# A helical minibinder against a putative RNA methyltransferase

The starting design is a 74-residue minibinder that lays its second and third helices against the putative ribosomal RNA large subunit methyltransferase H of a Euryarchaeota archaeon. All structures, and the effects of all mutations, are computed rather than measured.

Target sequence, possibly one domain of the protein: MARVVVHLHGKPKDVGARNMIEMYAQRISSYGAGVVFHPGRQTALQFEERINSIDGDVMILDEAGQQMTSMEFAGVIQGTTISGRTLNLIVGPADGFSPSIKDRFSSISLSMMTYPHEMAATMLLEQVYRAYEINRGSPYHRE

Starting binder: SEELKKEYDEARKEFKELLEEVKDKLDEDQVKFFEFFIEYIKKQIDEGASKKIVDALEDVVEKRLRRYLDGEPQ

Along binder helix 2, Phe33, Phe36 and Phe37 cover a nonpolar patch built around target Met20, Met119 and Met123. At one end, binder Asp27 and Gln30 meet target Tyr140; at the other, binder Tyr40 and Lys43 reach target Asp14. Helix 3 rests Ala56, Leu57 and Val60 on target Tyr115 and pairs its Arg64 with target Glu126. Each trial makes one mutation in the baseline, the best binder so far.

## 1. p.Asp29Trp

For binding to the target, p.Asp29Trp is predicted to be detrimental. Asp29, on binder helix 2, touches target Met23 and forms a salt bridge with target Arg27. Tryptophan contacts both but gives up the charge pair, and its broad, rigid ring may fit too poorly to compensate. The baseline stays.

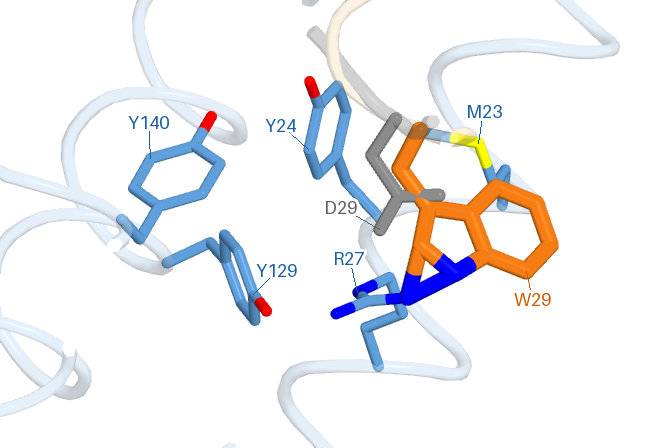
The p.Asp29Trp site, with the old side chain gray, the new one orange, and target Met23, Tyr24, Arg27, Tyr129 and Tyr140 blue. The close-ups each come from a single predicted structure, whose polar contacts are dashed; the text follows the consensus of the predictions, so the two can differ.

## 2. p.Tyr68Phe

The p.Tyr68Phe variant is expected to bind less strongly. Tyr68, on binder helix 3, only grazes target Arg130, whereas phenylalanine lies against target Glu143. The missing hydroxyl may have suited these charged surroundings, though the contacts give no firm explanation. Tyrosine is kept.

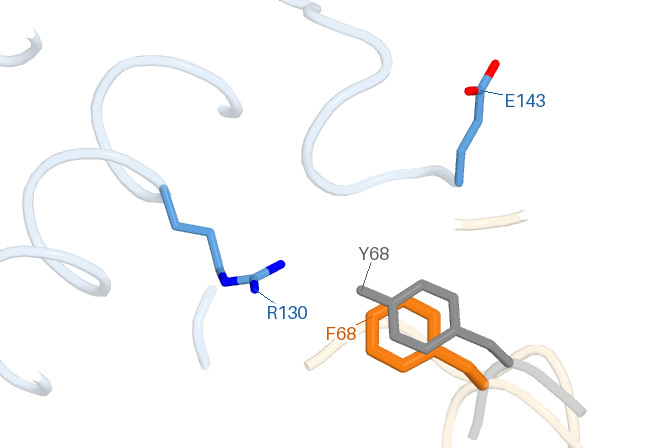
The p.Tyr68Phe site with target Arg130 and Glu143.

## 3. p.Tyr40Asn

Modelled binding after p.Tyr40Asn deteriorates sharply. The helix 2 tyrosine spans target Asp14, Pro116, Glu118 and Met119, and hydrogen-bonds to Glu118. The shorter asparagine reaches only Met119. New packing of binder Lys43 against target Asp14, and of binder Lys52 against target Met113, apparently cannot replace the ring and its hydroxyl. The mutation is dropped.

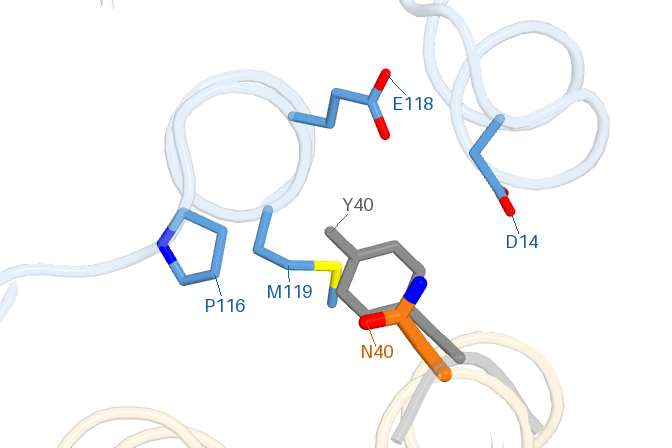
The p.Tyr40Asn site with target Asp14, Pro116, Glu118 and Met119.

## 4. p.Tyr68Trp

Per the model, binding after p.Tyr68Trp moves downward from the baseline. The larger ring turns a glancing contact with target Arg130 into close packing, and binder Arg64 no longer sits near that like charge. Both changes look helpful, so the contacts do not explain the loss. Tyr68 again stays.

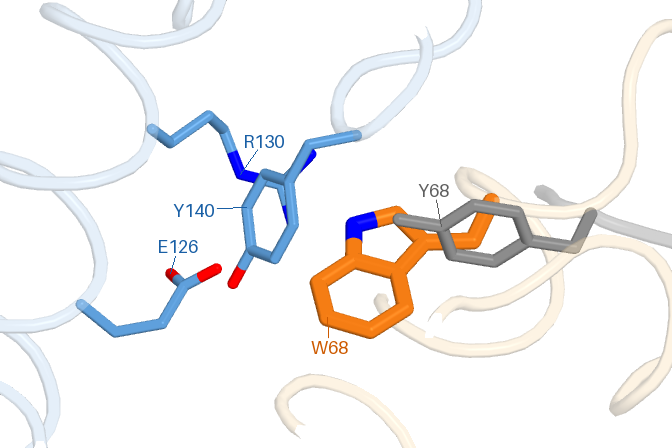
The p.Tyr68Trp site with target Glu126, Arg130 and Tyr140, the old binder overlaid on the new pose.

## 5. p.Lys43Arg

The predicted effect of p.Lys43Arg on binding is beneficial. Either residue forms a salt bridge from binder helix 2 to Asp14 in a target loop, but arginine's flat guanidinium group may engage the carboxylate with better geometry. The gain comes although like charges draw together elsewhere: binder Lys32 nears target Arg27, and binder Glu47 nears target Asp14. This variant becomes the baseline.

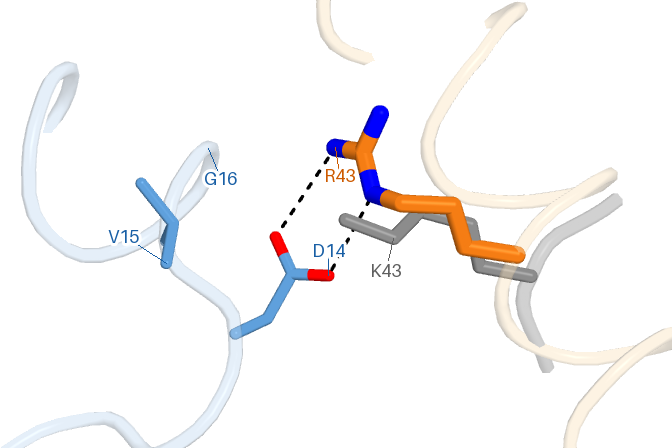
The p.Lys43Arg site with target Asp14, Val15 and Gly16.

## 6. p.Leu57Phe

The p.Leu57Phe variant is predicted to bind much less strongly. Leu57, on binder helix 3, rests against target Tyr115. Phenylalanine keeps that contact and adds target Pro116, so lost contact is not the evident cause. The ring may crowd a space that leucine already fills well. Leucine is retained.

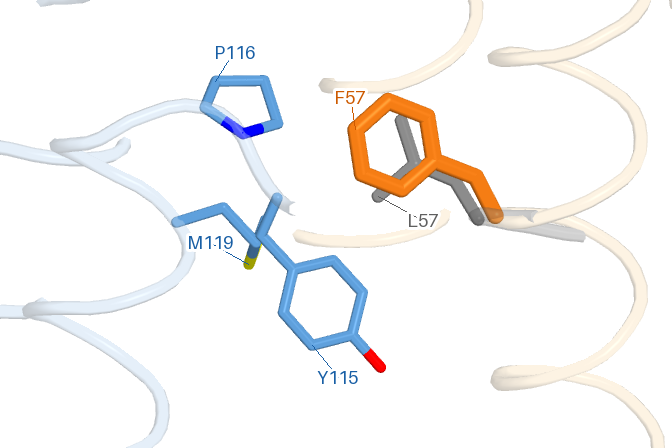
The p.Leu57Phe site with target Tyr115, Pro116 and Met119.

## 7. p.Phe37Asp

Computed binding after p.Phe37Asp deteriorates severely. Phe37, in the middle of binder helix 2, lies against target Met119. With aspartate the binder cannot be placed reliably, so its new contacts are unknown. A likely cause is the cost of stripping water from a carboxylate against a nonpolar surface. The baseline is unchanged.

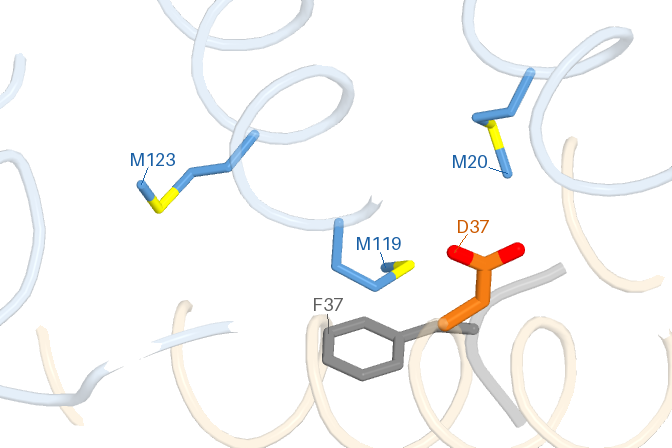
The p.Phe37Asp site with target Met20, Met119 and Met123.

## 8. p.Gln74His

In the model, p.Gln74His moves binding neither clearly up nor down. Gln74, the binder's last residue, merely brushes target His141, Arg142 and Glu143, and histidine finds no lasting partner. Those light contacts seem dispensable. The mutation is not carried forward.

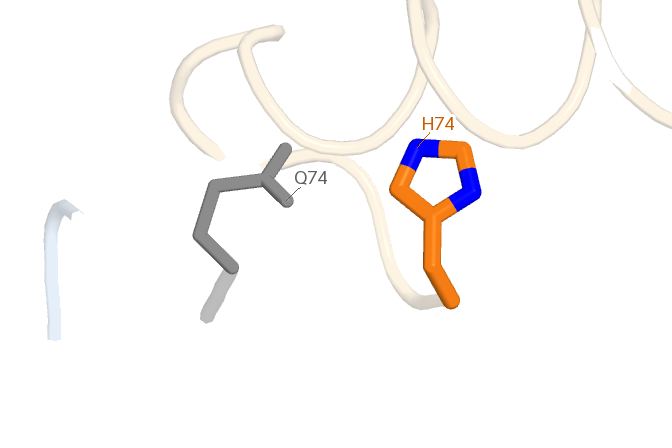
The p.Gln74His site, the old binder overlaid on the new pose, with no target residue near enough to draw.

## 9. p.Phe37Tyr

For predicted binding, p.Phe37Tyr is strongly detrimental. The ring still meets target Met119, while nearby binder Phe33 loses contact with target Glu126. Tyrosine adds only a hydroxyl, which may be buried without a partner. Together with the aspartate result, this suggests that position 37 tolerates polar groups poorly. Phenylalanine stays.

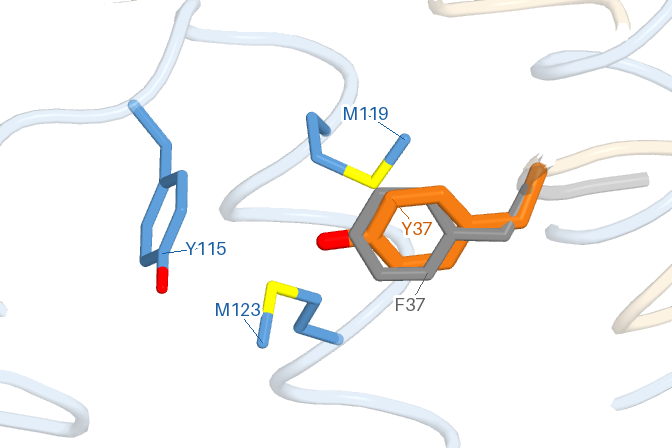
The p.Phe37Tyr site with target Tyr115, Met119 and Met123.

## 10. p.Gln74Leu

The p.Gln74Leu variant is expected to bind far less strongly. The binder's terminal residue now skims target Gln127 instead of the target's tail, and the whole pose shifts. Hydrogen bonds appear between binder Lys25 and target Arg142, through the backbone, and between binder Arg64 and target Tyr115. However, binder Phe36 leaves target Met119 and binder Leu57 leaves target Tyr115. That lost packing may account for the drop, though why a terminal mutation shifts the pose is unclear. Glutamine is kept.

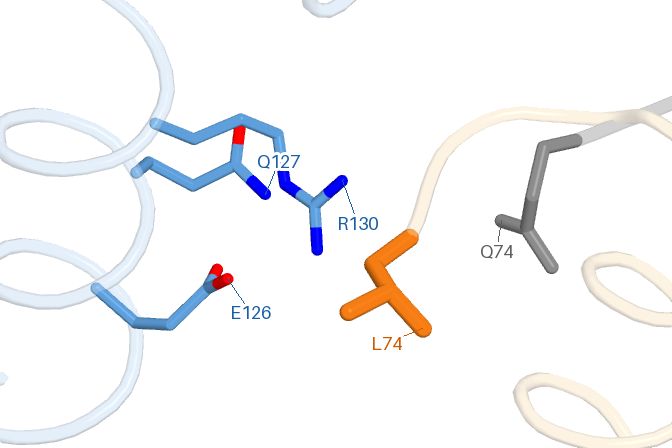
The p.Gln74Leu site with target Glu126, Gln127 and Arg130, the old binder overlaid on the new pose.

## 11. p.Lys51Glu

Modelled binding after p.Lys51Glu remains comparable. Neither side chain at this helix 3 position holds a stable contact with the target, which probably explains why reversing the charge matters little. Binder Lys32 moves away from target Arg27 and binder Phe33 from target Tyr24, with no clear net effect. The baseline stands.

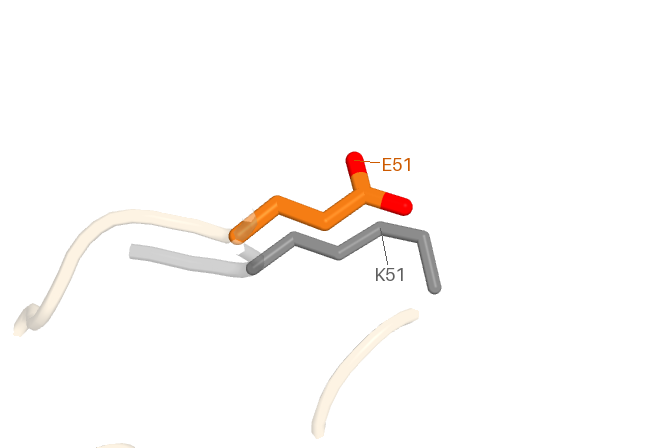
The p.Lys51Glu site, with no target residue near enough to draw.

## 12. p.Lys32Asp

Relative to the baseline, p.Lys32Asp moves predicted binding downward. Lys32, on binder helix 2, sits near the like charge of target Arg27, so an acid might seem a better match. Yet aspartate forms no salt bridge and only grazes target Met20, while binder Asp27 loses target Tyr140 and binder Phe33 loses target Tyr24. The packing losses may outweigh any relief of repulsion. Lysine remains.

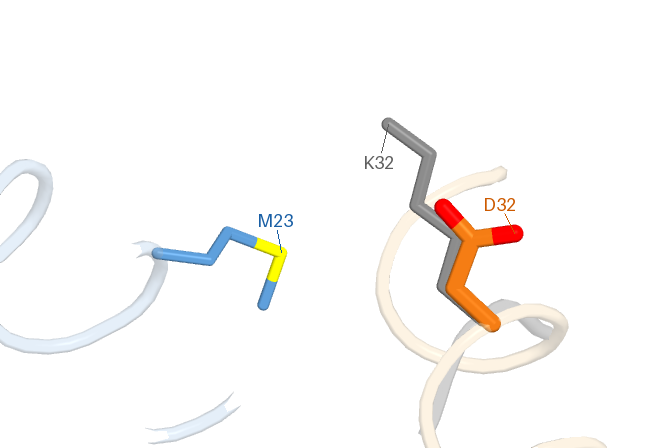
The p.Lys32Asp site with target Met23.

## 13. p.Phe33Ala

For binding to the target, p.Phe33Ala is computed to be highly detrimental. This helix 2 ring nestles among target Met20, Tyr24, Thr122, Met123 and Glu126, whereas alanine scarcely reaches Met20. Its neighbours rearrange too: binder Gln30 trades its hold on target Tyr140 for contact with Arg130, and binder Asp29 slips from target Met23 to Tyr24. The ring appears both to fill a hollow and to position the residues around it, and it is retained.

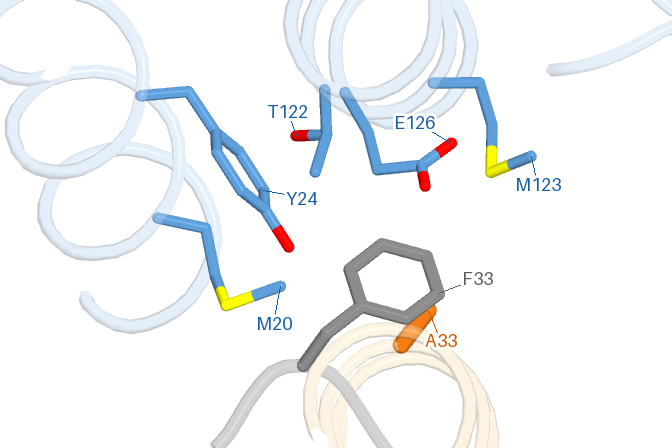
The p.Phe33Ala site with target Met20, Tyr24, Thr122, Met123 and Glu126.

## 14. p.Asp29Ile

The p.Asp29Ile variant is predicted to bind more strongly. Isoleucine gives up aspartate's salt bridge but fits against target Met23, Tyr24 and Arg27. Binder Asp27 takes over the pairing with Arg27, and binder Lys32 leaves that like charge to lie on Met23. Binder Glu47 also parts from target Asp14, while binder Phe33 loses target Glu126. Given the result with tryptophan, compact shape seems to matter here as well as nonpolar character. This variant, which also carries Arg43, becomes the baseline.

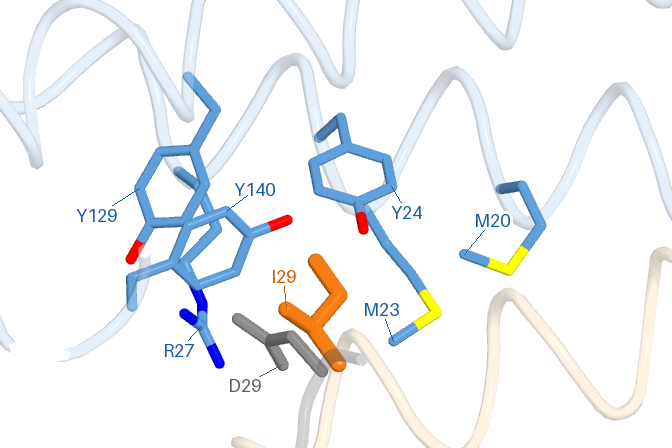
The p.Asp29Ile site with target Met20, Met23, Tyr24, Arg27, Tyr129 and Tyr140.

## 15. p.Gln44Phe

Computed binding after p.Gln44Phe deteriorates. Gln44, on binder helix 2, lightly touches target Pro116 and Glu118, and phenylalanine settles against the proline. The added packing does not pay off, perhaps because a polar amide better suits a rim beside the charged Glu118. The mutation is discarded.

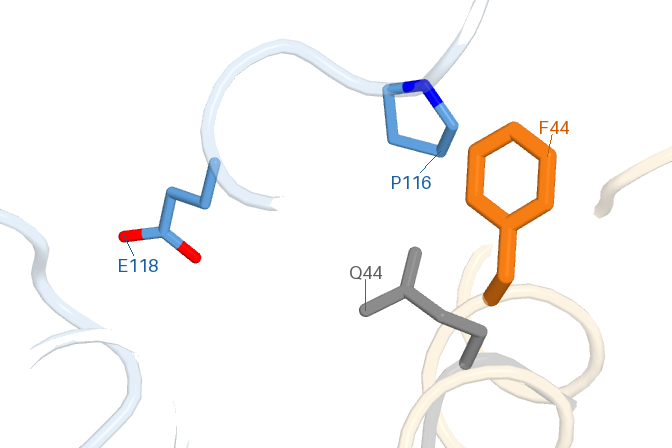
The p.Gln44Phe site with target Pro116 and Glu118.

## 16. p.Glu62Asp

Per the model, binding after p.Glu62Asp stays about level with the baseline. The mutation shortens a helix 3 side chain while preserving its charge, and neither acid engages the target consistently. Glutamate stays.

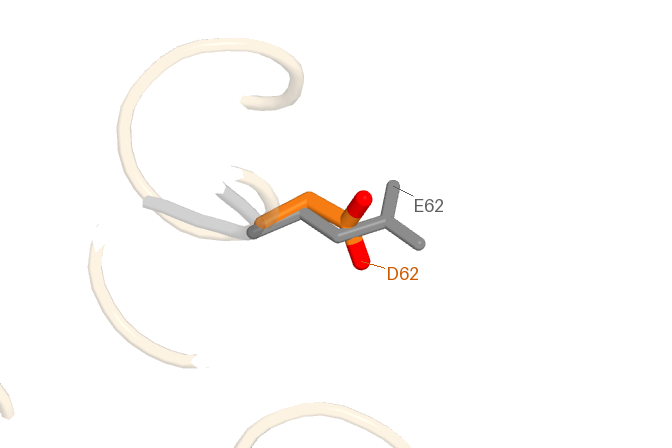
The p.Glu62Asp site, with no target residue near enough to draw.

## 17. p.Glu47Lys

For predicted binding, p.Glu47Lys is essentially neutral. In the present baseline, Glu47 on binder helix 2 has no regular partner on the target, and lysine gains none. A new contact between binder Gln74 and target Arg142 brings no evident benefit. The mutation is not adopted.

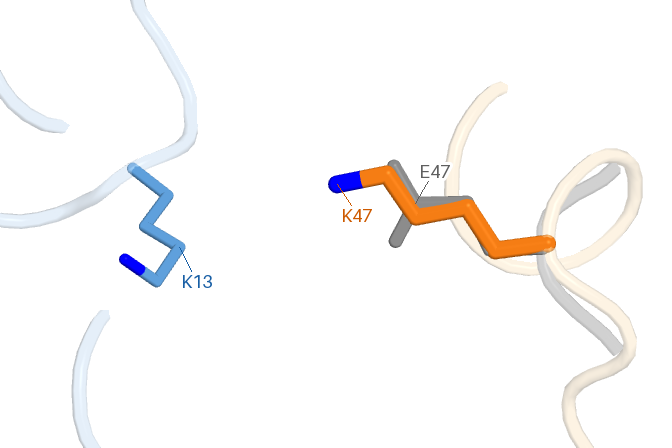
The p.Glu47Lys site with target Lys13.

## 18. p.Gln30Trp

The p.Gln30Trp variant is expected to bind much less strongly. Gln30, early in binder helix 2, lies against target Tyr140 and hydrogen-bonds to its backbone. Tryptophan keeps these interactions, adds a further hydrogen bond to Tyr140 and reaches target Glu126 and Arg130. Binder Ile29 also gains target Tyr129 and Tyr140.

However, the salt bridge from binder Asp27 to target Arg27 breaks, binder Lys32 leaves target Met23, and binder Phe33 exchanges target Thr122 for Glu126. The bulky ring may win its contacts by displacing well-seated neighbours. Glutamine is retained.

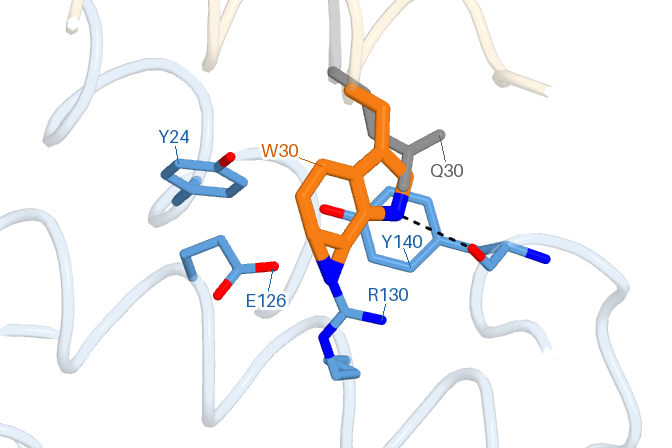
The p.Gln30Trp site with target Tyr24, Glu126, Arg130 and Tyr140.

## The final design and what the target favors

The best design carries p.Lys43Arg and p.Asp29Ile. Its predicted binding is far better than that of the starting design, and its interface is modelled with confidence.

Final binder: SEELKKEYDEARKEFKELLEEVKDKLDEIQVKFFEFFIEYIKRQIDEGASKKIVDALEDVVEKRLRRYLDGEPQ

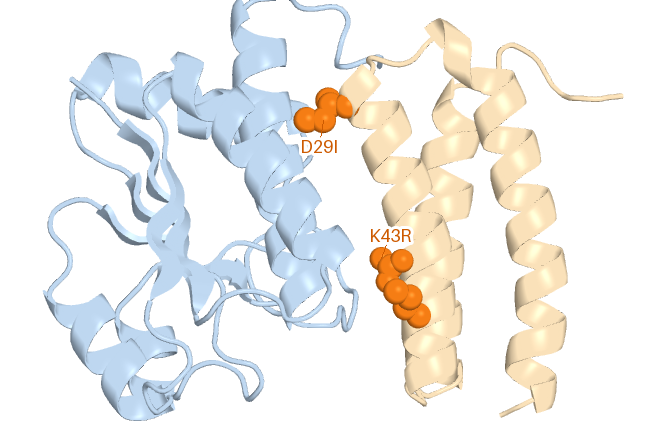
The whole final complex, with the target pale blue, the binder pale orange, and the side chains from p.Asp29Ile and p.Lys43Arg as orange spheres.

The predictions favor an aromatic face on binder helix 2 over the target's methionine-rich patch. Position 33 needs a large nonpolar side chain, position 37 prefers phenylalanine to either polar replacement, and position 40 suits a tyrosine that both packs and hydrogen-bonds to target Glu118. Binder Phe36 shares this face but is untested. On helix 3, leucine is favored over phenylalanine at position 57, against target Tyr115.

Around this core, the favored binder residues are a compact isoleucine at 29 against target Met23 and Tyr24, glutamine at 30 beside target Tyr140, and arginine at 43 opposite target Asp14. Binder Asp27 supplies the countercharge for target Arg27, and binder Lys32 and Tyr68 are preferred to the replacements tried. The mutations at binder positions 47, 51 and 62 make little difference.

The predictions argue against shrinking the core rings, putting polar groups at binder position 37, placing leucine at the binder's C terminus, and introducing bulky aromatics at positions 29, 30, 44 or 57, even where they touch more of the target.